The starting design was a 63-residue minibinder modelled against a CoA-binding domain-containing protein from Clostridia. It laid two helices on the target, and the loop between them reached across to several of the target's own loops. All structures and binding effects described here were computed, not measured.

Target sequence: MKAYDFLDYKNWAVAGSVLSEDKYAYKIFNRLKEKGYNVVGIKPGVEEKDVFNNIRDIPYNIEVLDLCINPIKGLDIVKEASKLGINKILIQPGAESNEIINFCRENNINAIEGCALVELSKLV

Starting binder sequence: NHRPWTEAEKANAINPLRGILKEHAEYGRTLENGEIPKHEDEHDPKIYAEYVQREVAAIAAAQ

Predicted structure:
Amino acid sequence: MKAYDFLDYKNWAVAGSVLSEDKYAYKIFNRLKEKGYNVVGIKPGVEEKDVFNNIRDIPYNIEVLDLCINPIKGLDIVKEASKLGINKILIQPGAESNEIINFCRENNINAIEGCALVELSKLV
Amino acid sequence: NHRPWTEAEKANAINPLRGILKEHAEYGRTLENGEIPKHEDEHDPKIYAEYVQREVAAIAAAQ
Repeated sequence: MKAYDFLDYKNWAVAGSVLSEDKYAYKIFNRLKEKGYNVVGIKPGVEEKDVFNNIRDIPYNIEVLDLCINPIKGLDIVKEASKLGINKILIQPGAESNEIINFCRENNINAIEGCALVELSKLV
Repeated sequence: NHRPWTEAEKANAINPLRGILKEHAEYGRTLENGEIPKHEDEHDPKIYAEYVQREVAAIAAAQ
């Protein structure tokens, strides 16, 4: 399974600074919306429309977690995603860590390092 | 991707990514004065930009 194949799934969560216009997480969050995806944000400490403090607060099933946050916070989010049965994680460049990759392997999560903005740009 | 892309299709994929890289270069110059983004919600933006640059080059070179 490749990063591009994750675009076949419609229900996404983007973890990161999804409300800050100068951040990559913001660009990913809004680009997914523009392309017709059902997307919510995960930003610890924030609760706003379509942005949740914790992945377990999201009121519907998430198919793909896009990880665009520092790896320390990212590991916590990945552990919560695993408890919810989420098995597809797109790890943005620089959001990876050995801890995240090992956890995903041990828990049968399809973790792929890639860039949502690059893959979305390939949609013609 | 099941067929070779046209030059127009390559441009449509590349142009948004080039815009992101230009914006990042302006932002990165502001932060690279010895600042390291510890304990921020965002990961290392330099690594991200380098990945995007490599992907732009790969798309442009694709047969």

On the binder's first helix, L17 and I20 covered a largely hydrophobic surface formed by target Y24, L117, V118 and S121. On the second, Y48 and Y51 sat against target P93 and C115, with Y48 also hydrogen bonding to target Q92. The connecting loop set H43 against target C68, G94 and A95, and brought acidic side chains up to the target's lysines. Each trial was built on, and compared with, the best design so far, called the reference.

## Trial 1: Y51→Q

Let's talk about Y51→Q, which was predicted to hurt binding badly. The tyrosine had rested on target P93, G114 and C115, and without it the binder could not be placed reliably. That patch probably wants a broad ring, for which a flexible, polar glutamine is a poor replacement.

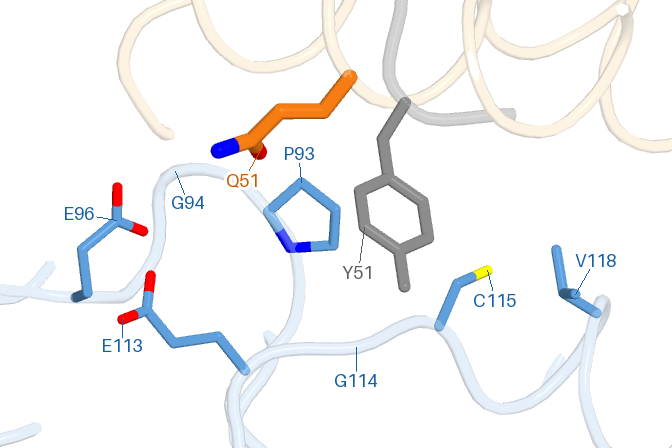
Y51→Q near target P93, G114 and C115, with the old side chain in gray, the new one in orange and target residues in blue. Each close-up shows one of several predicted models, with close polar atoms joined by dashes; the text goes by what most predictions agree on, which may be fewer bonds.

## Trial 2: L17→N

The model's output for L17→N was severely impaired binding. Leucine had nestled against target L117, V118 and S121, whereas the variant found no convincing position. Asparagine presumably pays to shed its water there while offering little hydrophobic surface in return.

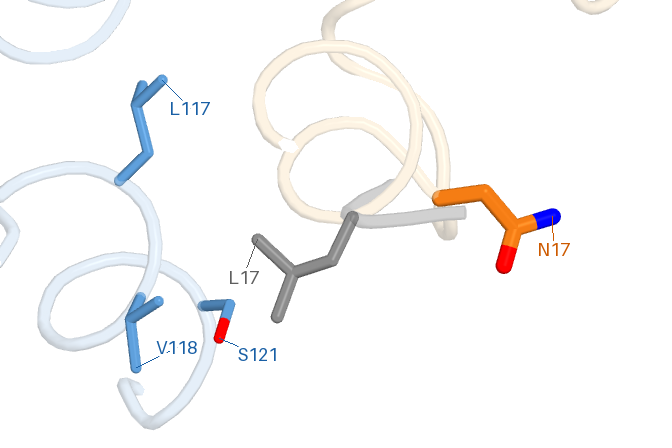
L17→N laid onto the earlier design's pose, beside target L117, V118 and S121.

## Trial 3: A49→F

The predicted consequence of A49→F was greatly strengthened binding, and this variant became the reference. The contacts don't explain why. Both side chains, on the second helix, only grazed target Y24, while binder H43 lost its hydrogen bond to the target P93 backbone and binder Y51 came off target G114.

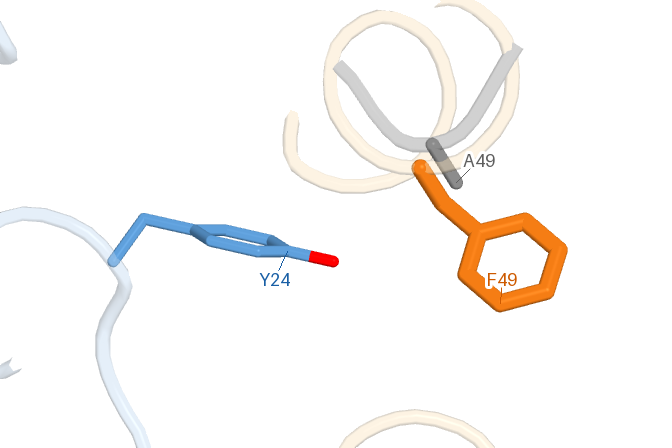
A49→F beside target Y24.

## Trial 4: E40→D/Y51→G

Under E40→D/Y51→G, the computed affinity moved sharply downward, and no dependable complex emerged. Loop residue E40 had bonded to target N70 through its backbone, which aspartate could in principle also do. I suspect the glycine more, since it strips the ring from target P93 and C115 and tends to destabilize helices.

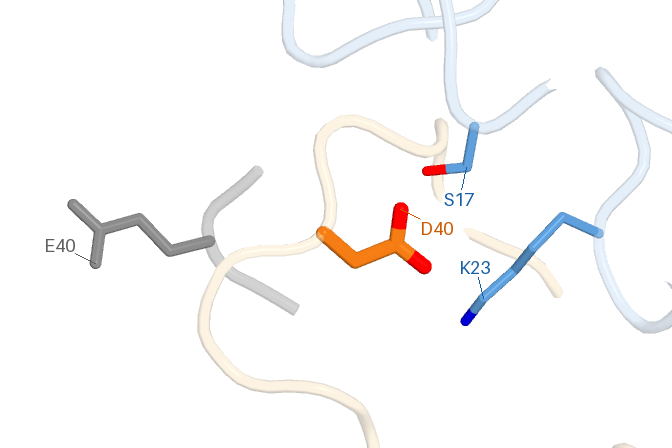
E40→D superimposed on the earlier design's pose, with target S17 and K23.

## Trial 5: H43→L/I47→W/Y48→F

With H43→L/I47→W/Y48→F made, recognition of the target was expected to deteriorate. In the loop, L43 kept most of the histidine's neighbours but lost target Y24. On the second helix, W47 held target P93 but not G94, and F48, lacking a hydroxyl, gave up the hydrogen bond to target Q92 as well as packing against I28 and L117. Any of the three could have been responsible.

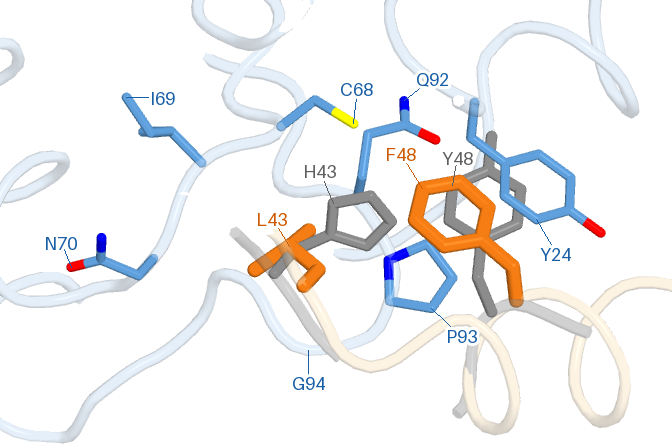
Y48→F and H43→L among target Y24, C68, I69, Q92 and P93.

## Trial 6: W5→M/L17→H

The W5→M/L17→H variant was predicted to bind far worse, with no settled placement. W5, in the N-terminal loop, had lain against target K122. Histidine put a polar group where leucine had met target L117 and V118, echoing trial 2, though the methionine may have contributed.

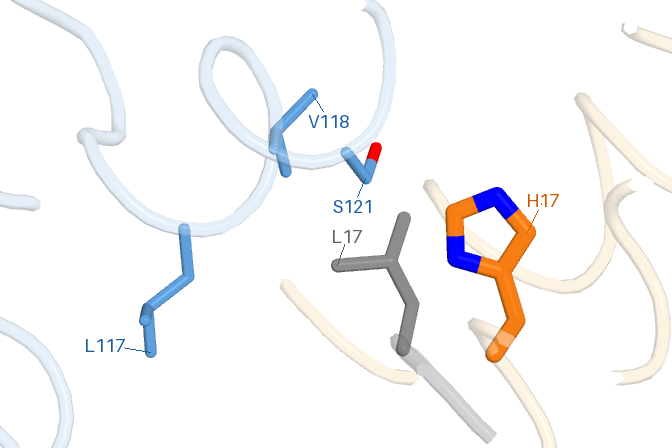
L17→H overlaid on the earlier design's pose, facing target L117, V118 and S121.

## Trial 7: I20→Q/Y27→Q/D44→L

Take I20→Q/Y27→Q/D44→L, which hurt modelled binding greatly and left the pose uncertain. On the first helix, I20 had touched target Y24, K27 and L117, and Y27 had leaned on target D22. Loop residue D44 had only brushed target P93 and G94. Losing the isoleucine's nonpolar packing is a plausible cause, but it was not tested separately.

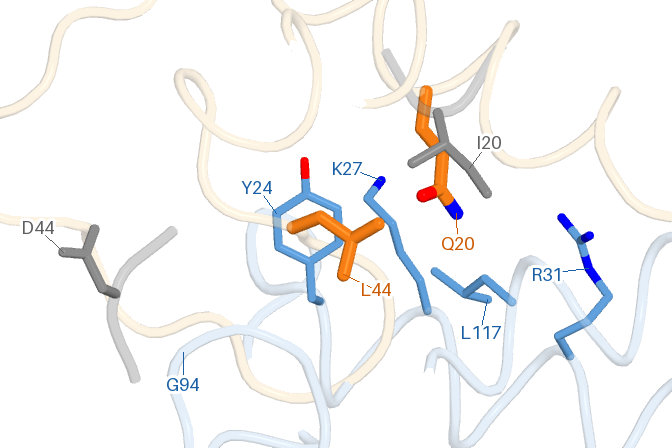
D44→L and I20→Q laid onto the earlier design's pose, with target Y24, K27, G94 and L117.

## Trial 8: Y27→H/K38→Q

For Y27→H/K38→Q, the model returned impaired binding. H27 stayed against target D22 and added a hydrogen bond to it, while loop position 38 made no lasting contact before or after. Binder E42 traded a hydrogen bond to target S17 for a salt bridge with target K23. The new polar contacts may have been worth little in competition with water.

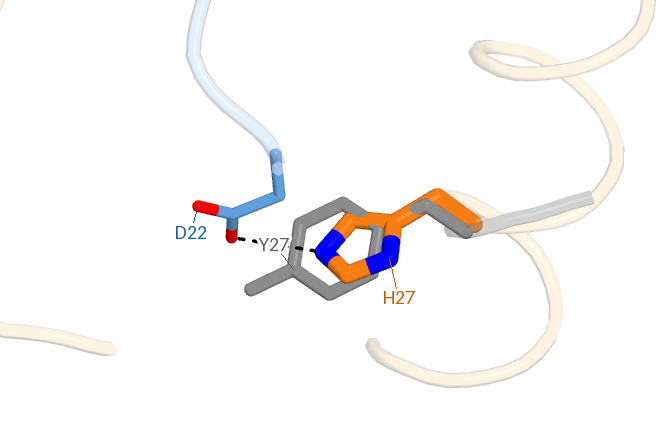
Y27→H next to target D22.

## Trial 9: A13→Q/Y48→W

The computed consequence of A13→Q/Y48→W was much weaker binding. On the first helix, Q13 touched target S121 but lacked the backbone hydrogen bond that alanine had made to it. W48 still covered target Y24, P93, C115 and L117, yet lost I28 and Q92. As in trial 5, the Q92 hydrogen bond had gone, suggesting that aromatic bulk alone does not satisfy this site.

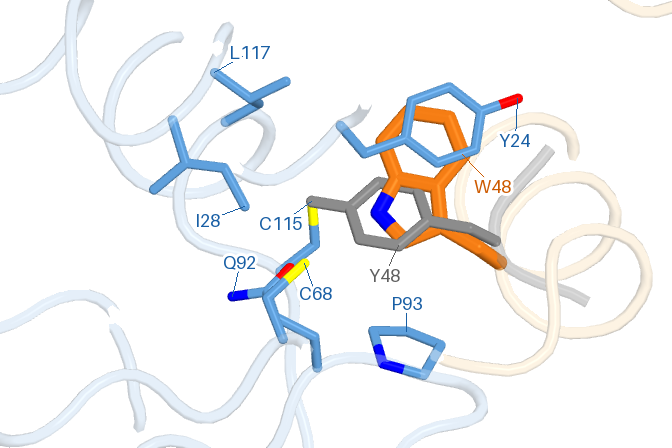
Y48→W amid target Y24, I28, Q92, P93, C115 and L117.

## Trial 10: L17→F/D41→P

Under L17→F/D41→P, predicted affinity fell steeply, and the binder had no trustworthy pose. Phenylalanine is hydrophobic but may be the wrong shape for leucine's place against target L117, V118 and S121. Proline, meanwhile, removed the charge that had paired with target K73 and would constrain the loop.

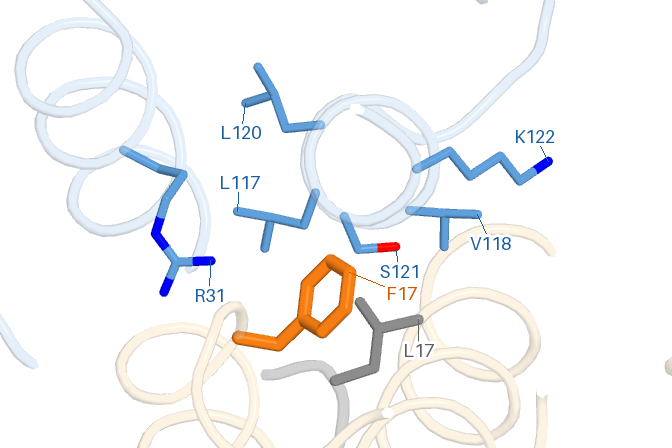
L17→F placed on the earlier design's pose, near target L117, V118 and S121.

## Trial 11: W5→L/P16→F

Once W5→L/P16→F was made, recognition was predicted to improve, and both substitutions joined F49 in the reference. L5 kept the contact with target K122. P16 had made no consistent contact, but F16 reached target R31, L117 and S121. Binder I59 also gained target K122, while A13 lost its backbone bond to target S121. Phenylalanine probably extended the hydrophobic patch, and removing proline may have helped the first helix, although neither substitution was tried alone.

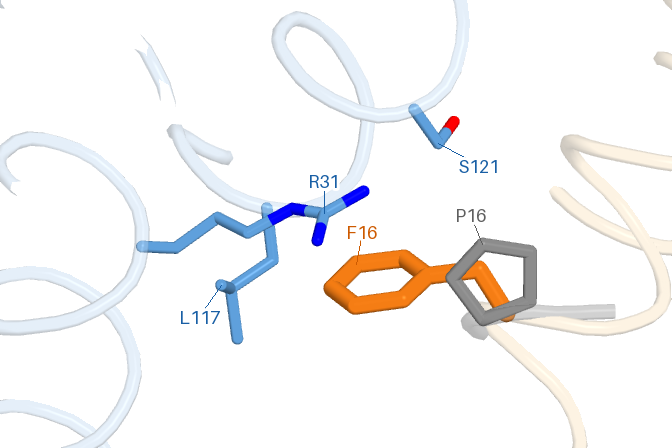
P16→F with target R31, L117 and S121.

## Trial 12: I20→E/H43→Y/D44→N

The I20→E/H43→Y/D44→N variant bound far worse in the model. E20 formed a salt bridge with target K27 but abandoned Y24 and L117, probably a poor exchange on so nonpolar a surface. Y43 swapped target Y24 and A95 for I69 and G94, and N44 held no stable contact. Binder Y48 also slipped off target I28 and L117, and binder E55 came near the like-charged target E119.

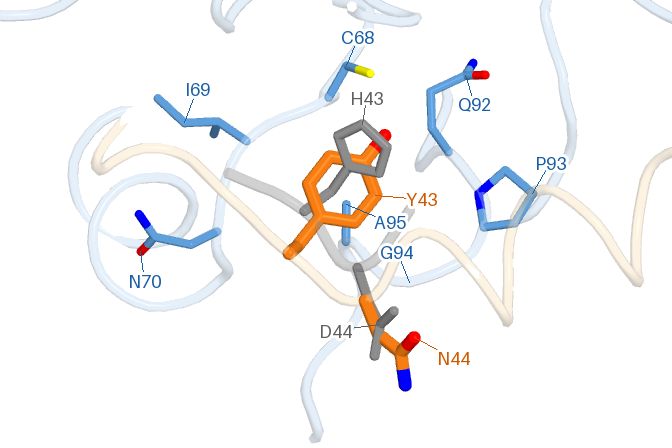
H43→Y and D44→N by target C68, I69, P93, G94 and A95.

## Trial 13: L5→Y/E40→Q/H43→W

Consider L5→Y/E40→Q/H43→W, which was predicted to hurt binding severely. Y5 stayed on target K122, but Q40 lost the backbone hydrogen bond to target N70. W43 spread over target C68, I69 and P93 through A95 while leaving Y24. Since binder E42 also let go of target S17, the large indole may have displaced the loop.

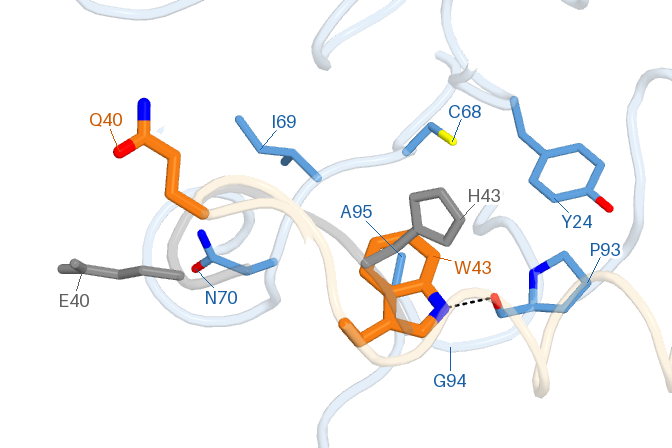
H43→W and E40→Q around target C68, I69, N70, P93 and G94.

## Trial 14: H39→D/Y48→N

The model's output for H39→D/Y48→N was essentially unaltered binding, so the reference stood. Loop residue H39 had only skimmed target K23, whereas D39 lay against it and hydrogen bonded to target S17. N48 surrendered target I28, C115 and L117, but kept the hydrogen bond to Q92 and added a backbone-to-backbone bond with P93. The polar gains may have offset the lost packing.

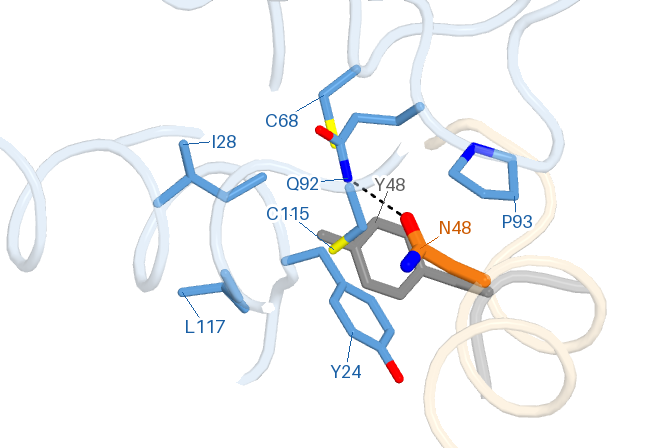
Y48→N with target Y24, I28, Q92, P93, C115 and L117.

## Trial 15: E9→H

The expected consequence of E9→H was weakened binding. Early in the first helix, histidine settled against target V124, which glutamate had scarcely reached, but binder I59 lost target K122. Removing a negative charge near a lysine-bearing target helix might matter, though the contacts give no clear answer.

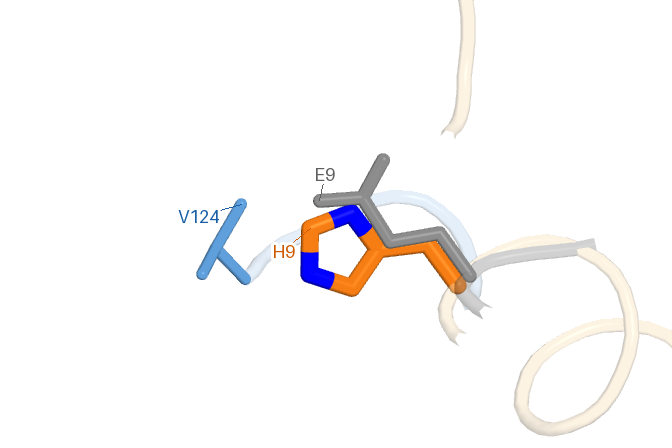
E9→H alongside target V124.

## Trial 16: A13→Y/H24→I/Y48→I

Under A13→Y/H24→I/Y48→I, modelled affinity dropped a long way, with no reliable arrangement of the complex. Isoleucine side chains could replace neither the hydrogen bond from binder H24 to target Y24 nor that from binder Y48 to target Q92. Tyrosine may also have been too large for alanine's spot against target S121.

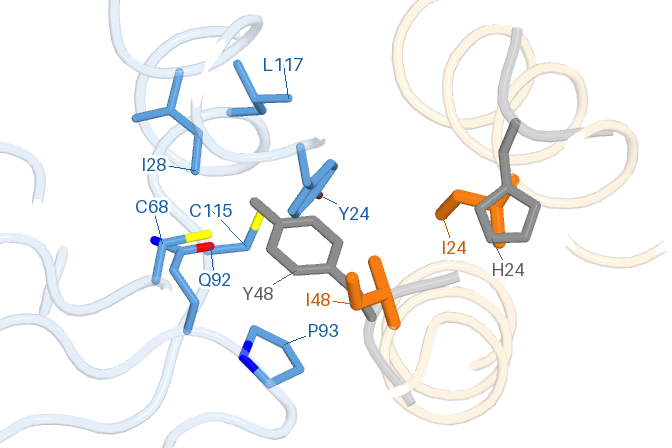
Y48→I and H24→I laid onto the earlier design's pose, near target Y24, Q92 and P93.

## Trial 17: I20→G/E23→L/Y27→R

With I20→G/E23→L/Y27→R in place, recognition was predicted to deteriorate drastically. G20 lost the packing against target Y24, K27 and L117, and L23 lost the salt bridge to target K27, although R27 still touched target D22. This stretch of the first helix apparently lost much of its grip, and new salt bridges from the loop to target K43 and K73 did not compensate.

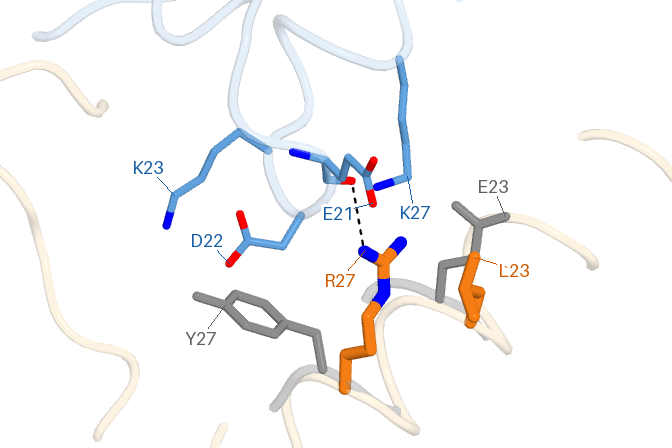
Y27→R and E23→L opposite target E21, D22, K23 and K27.

## Trial 18: H24→M/H39→D/Y48→N

The H24→M/H39→D/Y48→N variant was predicted to bind better and became the reference. M24 gave up histidine's hydrogen bond to target Y24 and lay against both that ring and target K27. D39 and N48 behaved much as in trial 14, with D39 now also forming a salt bridge to target K23. Because that pair had been about neutral, the gain points to methionine, at least in this background. Its flexible, nonpolar chain probably suits the ring and the lysine's aliphatic stem.

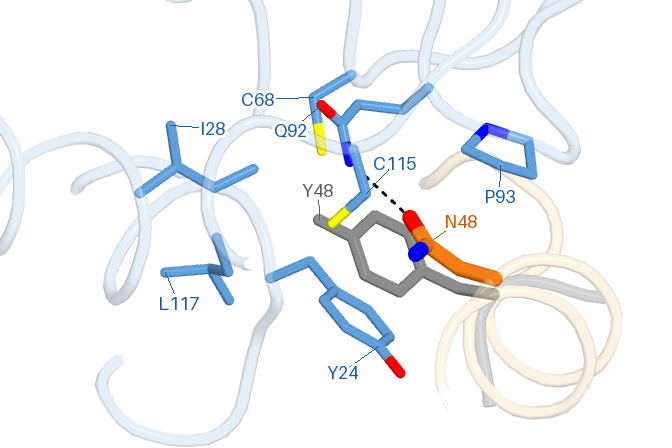
Y48→N surrounded by target Y24, C68, Q92, P93 and C115.

## Trial 19: F16→Y/L17→V/E40→I

Let's look at F16→Y/L17→V/E40→I, which hurt predicted binding greatly and gave no credible pose. Tyrosine added a hydroxyl to the ring that had met target R31, L117 and S121, and valine shortened the reach toward target V118. Isoleucine might have distorted the backbone that bonded to target N70. Earlier results make me suspect position 17, but the effects cannot be separated.

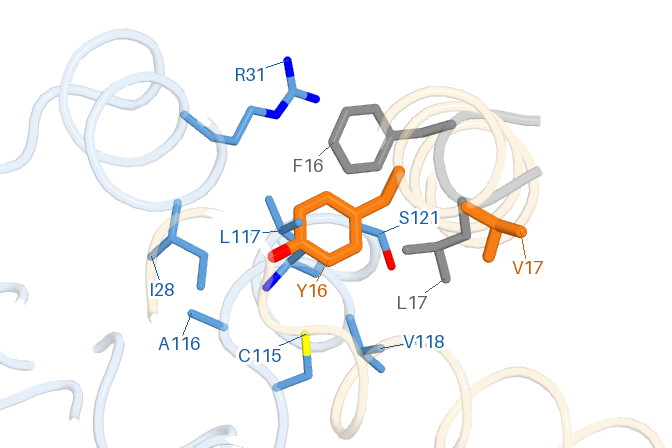
F16→Y and L17→V overlaid on the earlier design's pose, with target R31, L117, V118 and S121.

## The final design and what the target wants

The best design came from trial 18. It carried W5→L/P16→F/H24→M/H39→D/Y48→N/A49→F, had a confidently modelled interface, and was predicted to bind far better than the start.

Final binder sequence: NHRPLTEAEKANAINFLRGILKEMAEYGRTLENGEIPKDEDEHDPKINFEYVQREVAAIAAAQ

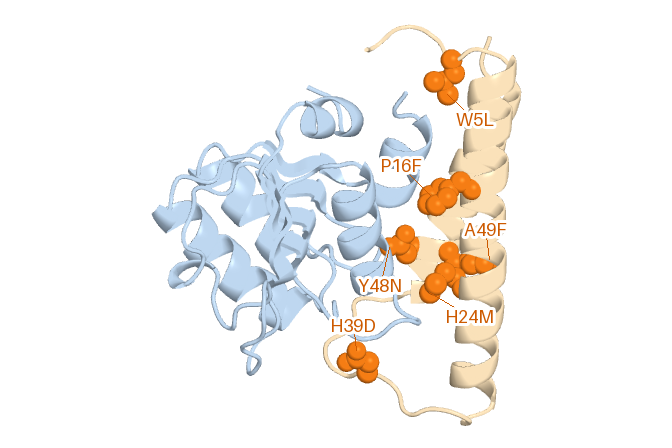
The whole final complex, with the target in pale blue, the binder in pale orange and side chains that differ from the start as orange spheres.

The predictions favor a nonpolar face on the binder's first helix, with F16, L17 and I20 around target L117, and M24 against target Y24 and K27. On the second helix they favor the Y51 ring over target P93 and C115, and phenylalanine at 49, whose large benefit remained unexplained. The evidence is most direct for L17, F49 and Y51, each tested by a single substitution.

Binder position 48 seems to need a hydrogen bond to target Q92 more than it needs bulk: tyrosine served, as did asparagine alongside D39. The favored designs also kept H43 against target C68, the loop backbone bonded to target N70, and acidic residues facing target K23, K27 and K73.

The predictions argue against polar replacements for binder L17 and against removing the ring at 51. Less firmly, because these substitutions came in combinations, they disfavor resizing L17, putting glycine or a polar residue at 20, enlarging H43, and using a side chain at 48 that leaves target Q92 without its hydrogen bond.